# Fitting a minibinder to a DUF1987 protein

The binder covers a mostly helical surface on its target, a DUF1987 domain-containing protein from a Flavobacteriales bacterium. Hydrophobic side chains lie there among serines, arginines and glutamates.

Target: MQKLEIINTVDTPYLLLDKEGNKFEISGRSLPEDSFGFFAPIHKWLEEYVKTPNPKTEMVMHLDYFNSSSARNIVEMLFILEKINDTDNDVEVTWLYNKGDDVMKGRGEEVSSVVELPFEVRCI

Starting 66-residue minibinder: QRRRRRKRKRRRRESLKESPLYRKLRRMIKRLIKEDEDGGGDREEEIDELIEILFALLRLLVQLSQ

Structure prediction before any mutation:
Amino acid sequence: MQKLEIINTVDTPYLLLDKEGNKFEISGRSLPEDSFGFFAPIHKWLEEYVKTPNPKTEMVMHLDYFNSSSARNIVEMLFILEKINDTDNDVEVTWLYNKGDDVMKGRGEEVSSVVELPFEVRCI
Amino acid sequence: QRRRRRKRKRRRRESLKESPLYRKLRRMIKRLIKEDEDGGGDREEEIDELIEILFALLRLLVQLSQ
Repeated sequence: MQKLEIINTVDTPYLLLDKEGNKFEISGRSLPEDSFGFFAPIHKWLEEYVKTPNPKTEMVMHLDYFNSSSARNIVEMLFILEKINDTDNDVEVTWLYNKGDDVMKGRGEEVSSVVELPFEVRCI
Repeated sequence: QRRRRRKRKRRRRESLKESPLYRKLRRMIKRLIKEDEDGGGDREEEIDELIEILFALLRLLVQLSQ
């Protein structure tokens, strides 16, 4: 399965989805003009990945900001990952927030409440 | 060495929340996400905002249930 790597801009996040390297991350700012267009390939990649996932999957999220349409699409990424729960493989989310960023901490706790995945909100 | 992985994953889901209200709100979020994907119509921003409000309500419900 070919990796998906998207280089960040000032308004769109960095993304790496790499099955062979076992690395899954999204970071930076998410304010794409077309949220559906930006996230569609990410969702398609994840839909394929969860059919034969790695034994352990850790999605690492380190977002500095995201708007409402990005929030919806991020949660959808995690709803796709929930399908791994129906298998013998493990999945978890690590949500990173910068020290003093109470907004991103709270956003992580909100996402944690919505998804049924092992979920850690951690200060870095 | 048969591990009860299916039961373990169900226990994890159950530890998140068992409230009927939680389950209903989560289903509403999933439905709104699907409708937003299909539409892209005049109400997209309103639907996104509603989804964010539901996120906040779920957080509160989980905290109150613990």

Every structure and effect described here comes from a computer prediction of the interface, and none is measured. All swaps are in the binder, and the starting design is the first lead.

## Design 1: R12E, R59H, V62S

What do loop swap R12E and helix 4 swaps R59H and V62S do?

Prediction: Computed binding holds steady, and the start remains the lead. Position 12 leaves target P118 and position 59 loses its salt bridge to target E109. H59 and S62 both hydrogen-bond to target S113, which may offset those losses.

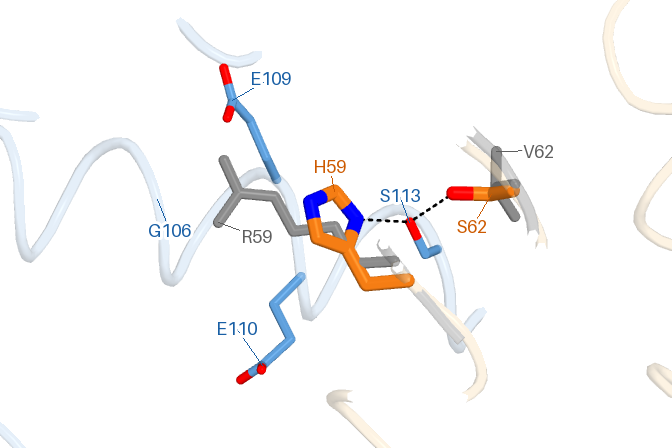
R59H and V62S near target G106, E109, E110 and S113, with old side chains gray, new ones orange and target residues blue. The close-ups each come from a single predicted structure, whose polar contacts are dashed; the text goes by what most predictions agree on, which may be fewer bonds.

## Design 2: R23N, R26H, D36W

How does helix 3 take R23N, R26H and D36W?

Prediction: This is a far poorer predicted binder and is dropped. The old residues form salt bridges with target E116, E82 and R72. Removing their charges plausibly hurts, but the new complex is too uncertain to interpret.

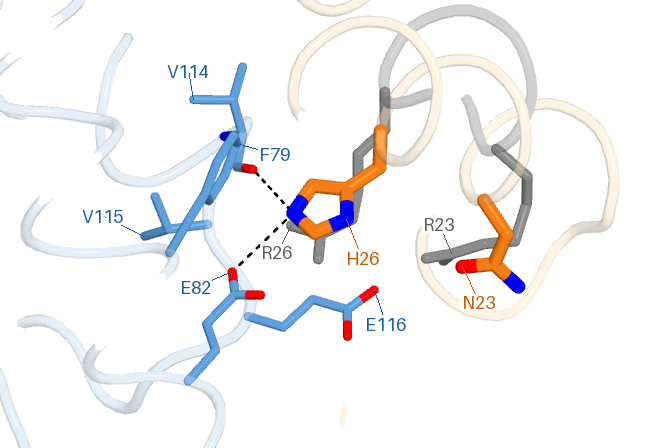
R26H and R23N with target F79, E82, V114, V115 and E116.

## Design 3: R3N

Does R3N in helix 1 matter?

Prediction: Computed binding is about the same, so the swap is not kept. Neither side chain stays in contact with the target.

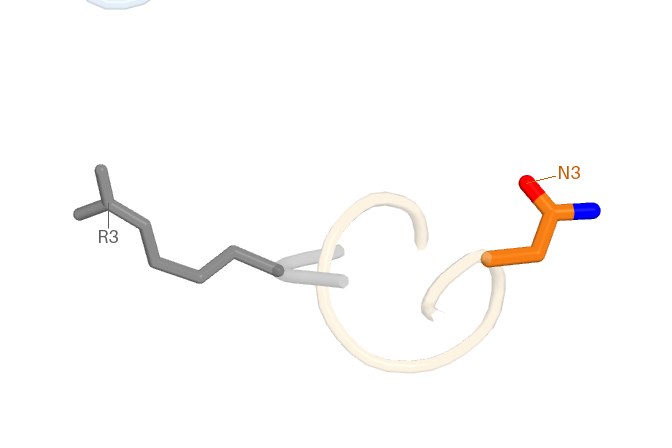
R3N, with the old binder overlaid on the new pose and no target residue near enough to draw.

## Design 4: L16F

What follows from L16F in helix 2?

Prediction: Computed binding goes up, making this the current lead. L16 rests against target E116, whereas F16 has no lasting target contact. Binder K17 and Y22 gain hydrogen bonds to the target backbone at S112 and V114, so the benefit may be indirect.

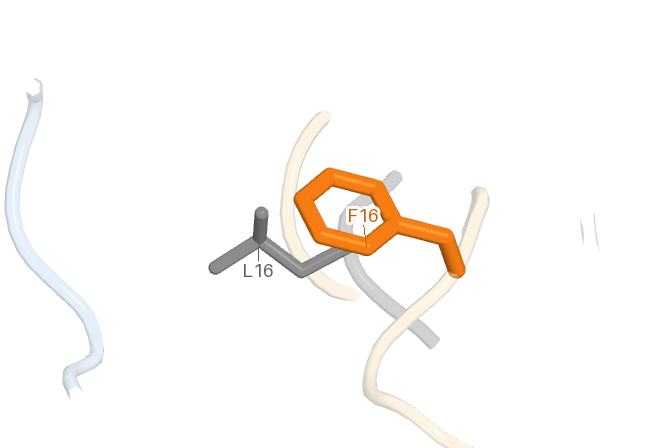
L16F, with the old binder overlaid on the new pose and no target residue in range.

## Design 5: R59H

How does R59H fare by itself?

Prediction: It gives a better predicted binder and joins L16F in the lead. Histidine gives up the salt bridge to target E109 but lies against E109, E110 and S113, hydrogen-bonding to the serine. A compact polar ring may fit here better than a long arginine.

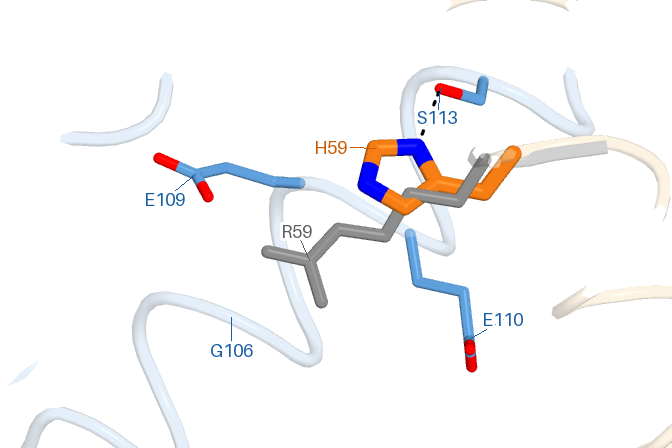
R59H beside target G106, E109, E110 and S113.

## Design 6: E52D

What if E52D shortens an acid in helix 4?

Prediction: Computed binding stays level, and the lead keeps E52. Aspartate preserves the hydrogen bond to target S68 and the salt bridge to target R107, suggesting that either acid serves.

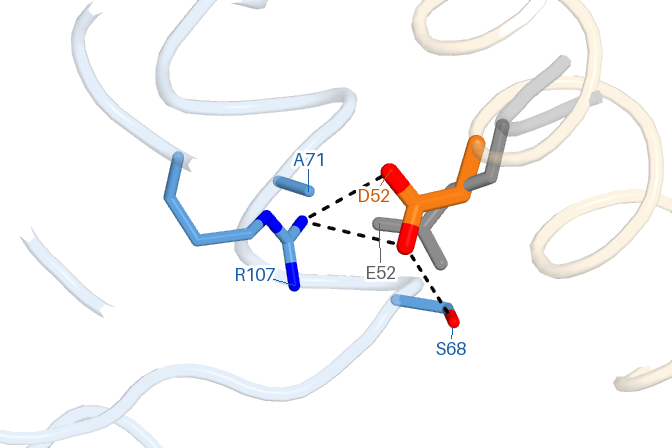
E52D with target S68, A71 and R107.

## Design 7: K30Y, E52Y, A56R

What comes of K30Y in helix 3 with E52Y and A56R in helix 4?

Prediction: Computed binding goes down sharply, and the lead stands. The tyrosines still touch the target but forfeit salt bridges to its E82 and R107. R56 pairs with target E110 while approaching the positive R107. Poorer charge matching may be responsible, though no swap is isolated.

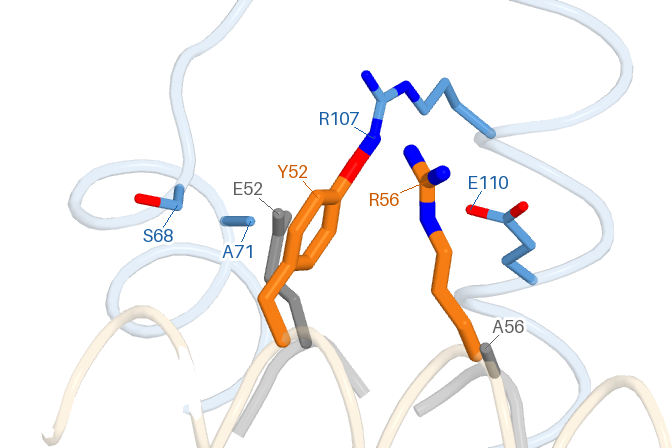
E52Y and A56R near target S68, A71, R107 and E110.

## Design 8: R2S, R13G, D36S

How do loop swaps R2S and R13G combine with D36S in helix 3?

Prediction: The result is a better predicted binder, and all three carry forward. S36 replaces a salt bridge to target R72 with a hydrogen bond. Position 13 loses contact with target N85 and E116, and position 2 has no steady partner either way. These contacts do not readily explain the gain.

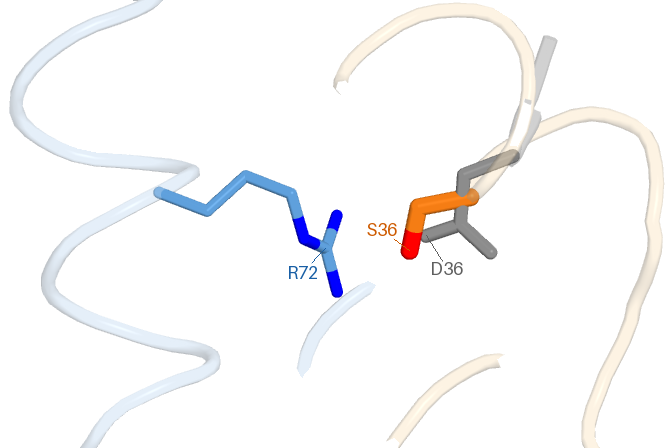
D36S beside target R72.

## Design 9: K17R, Y22R, D48Y

What happens with K17R, Y22R and D48Y, in helices 2, 3 and 4?

Prediction: Computed binding goes far down, so none is kept. Position 17 loses its hydrogen bonds to the target backbone at S112 and V115. R22 gains a salt bridge to target E116 but drops the bond to V114, and Y48 cannot pair charges with target R72. The binder also shifts, making the cause hard to assign.

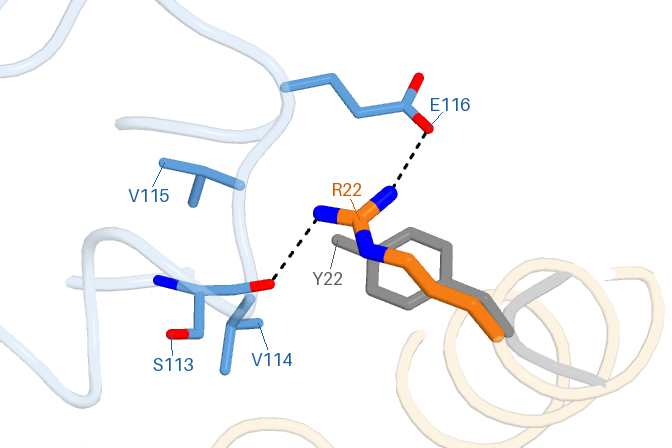
Y22R with target S113, V114, V115 and E116.

## Design 10: R3N

What does R3N do in the current lead?

Prediction: Computed binding is essentially unchanged, and R3 stays. This helix 1 position again lacks a steady target partner before or after.

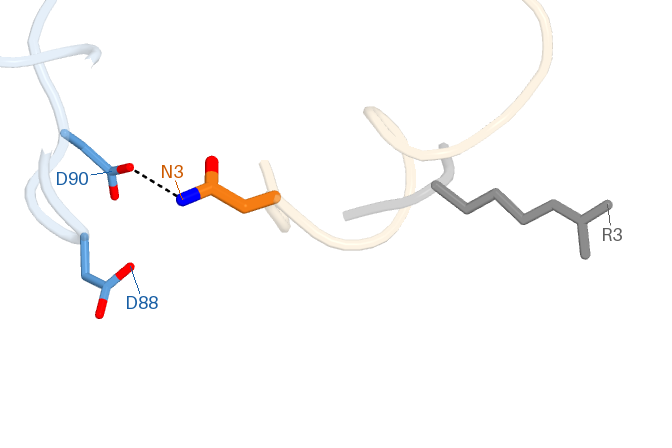
R3N with target D88 and D90, the old binder overlaid on the new pose.

## Design 11: A56K

Does adding a charge to helix 4 through A56K make a difference?

Prediction: This is about as good a predicted binder as the lead, which stays. Alanine only grazes target E110, while lysine forms a salt bridge to it. Such pairs can add little when water competes for the charges.

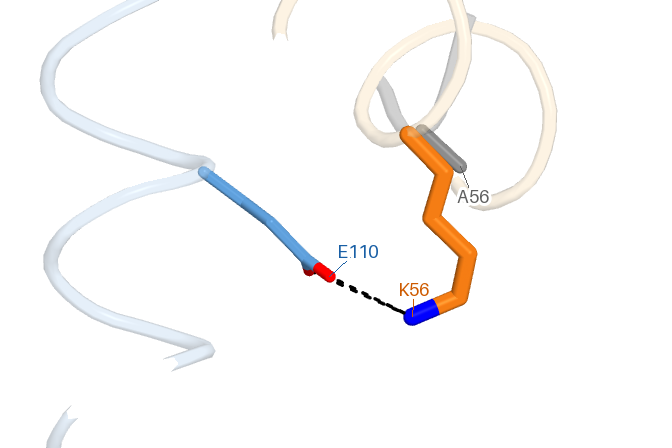
A56K beside target E110.

## Design 12: R23K, D48F, H59G

What about R23K in helix 3 with D48F and H59G in helix 4?

Prediction: They make a much poorer predicted binder and are discarded. Positions 23 and 48 lose salt bridges to target E116 and R72, and glycine loses histidine's hydrogen bonds to target E109 and S113. Any of these losses could contribute.

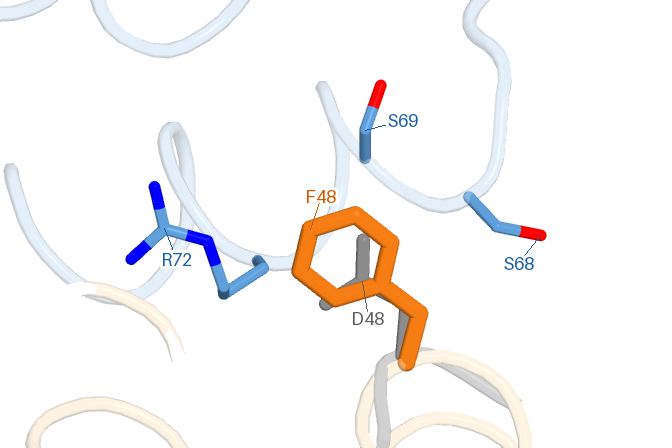
D48F near target S68, S69 and R72.

## Design 13: D48E, E52P, H59R

How does helix 4 respond to D48E, E52P and H59R?

Prediction: Computed binding goes down steeply, leaving the lead in place. Positions 48 and 52 lose their salt bridges to target R72 and R107, while R59 trades the hydrogen bond to target S113 for a bridge to E109. Proline may also distort the helix.

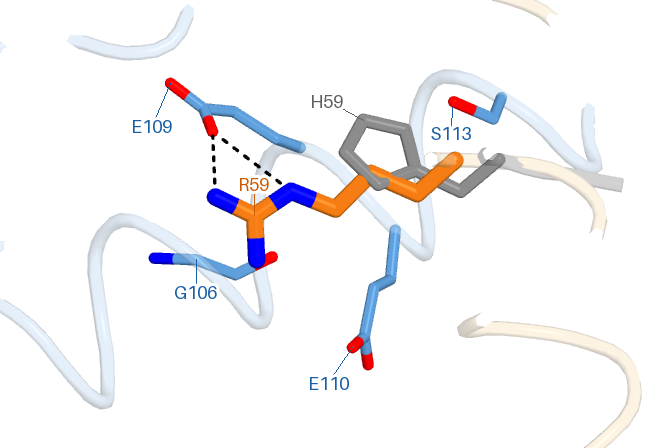
H59R with target G106, E109, E110 and S113.

## Design 14: K17Y, R26Y, L58F

What do the aromatic swaps K17Y, R26Y and L58F do across helices 2 to 4?

Prediction: A far poorer predicted binder results and is set aside. In the lead, K17 and R26 hydrogen-bond to the target backbone, R26 pairs with target E82 and E116, and L58 touches target V114. The variant cannot be placed reliably, so lost polar contacts are only a possible cause.

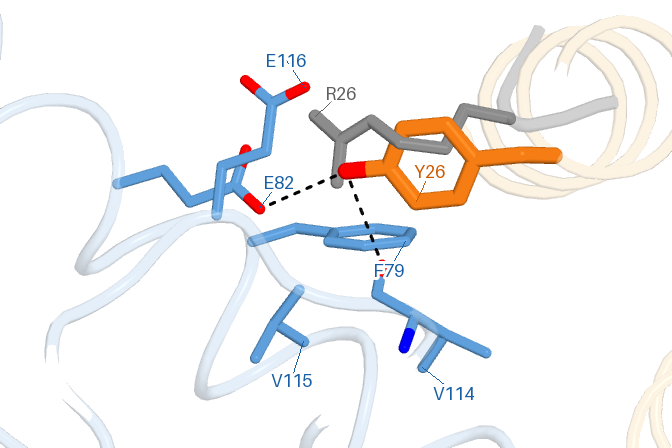
R26Y with target F79, E82, V114, V115 and E116.

## Design 15: D48F

What is the effect of D48F alone?

Prediction: Computed binding goes down, and D48 stays. Phenylalanine still lies against target R72 but cannot form the salt bridge, suggesting that this spot prefers charge pairing to bulk.

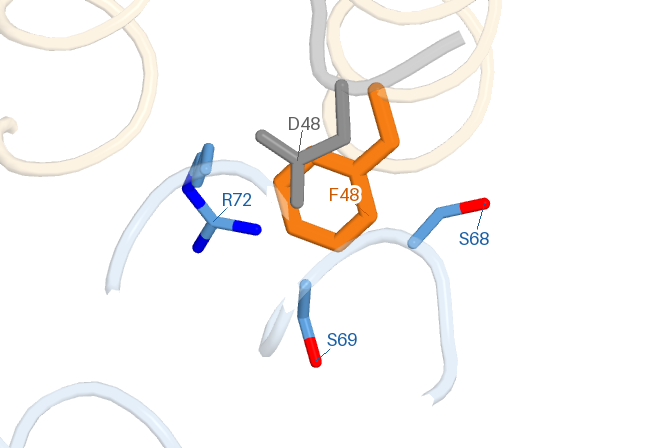
D48F beside target S68, S69 and R72.

## Design 16: S36V, F55I, A56K

How does S36V in helix 3 combine with F55I and A56K in helix 4?

Prediction: Computed binding goes up, and this becomes the lead. V36 touches target R72 without serine's hydrogen bond. I55 keeps target V114, exchanging A71 and V75 for E110, with which K56 forms a salt bridge. A56K alone changes little, so the gain probably involves at least one of the other swaps.

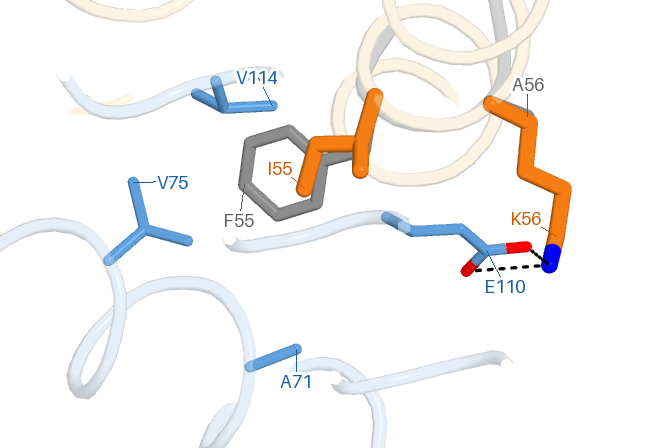
F55I and A56K with target A71, V75, E110 and V114.

## What does this target want from a binder?

Design 16 is the best overall and a far better predicted binder than the start. It carries R2S, R13G, L16F, D36V, F55I, A56K and R59H.

Final sequence: QSRRRRKRKRRRGESFKESPLYRKLRRMIKRLIKEVEDGGGDREEEIDELIEILIKLLHLLVQLSQ

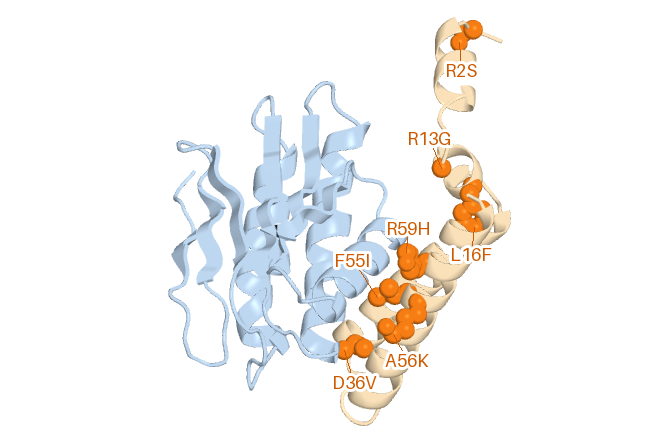
The final complex, with the target pale blue, the binder pale orange and side chains that differ from the start as orange spheres.

The predictions favor hydrophobic contacts bordered by matched charges, mainly on binder helices 3 and 4. Binder I29 and I33 cover target F79, while binder I55 and L58 meet target V114. Around them, the favored side chains are aspartate at 48 for target R72, either acid at 52 for target R107, and arginine at 26 for target E82 and E116, although R26 is only changed in combinations.

Hydrogen bonds complete the modelled interface: binder H59 reaches target S113, and binder K17 and Y22 hold the target backbone from S112 to V115. Phenylalanine is favored at 16, apparently indirectly, and position 36 needs no charge.

The predictions argue against an aromatic residue at 48. With less certainty, because these swaps come in groups, they also discourage tyrosine or proline at 52, glycine at 59, and replacing K17, Y22, R23 or R26.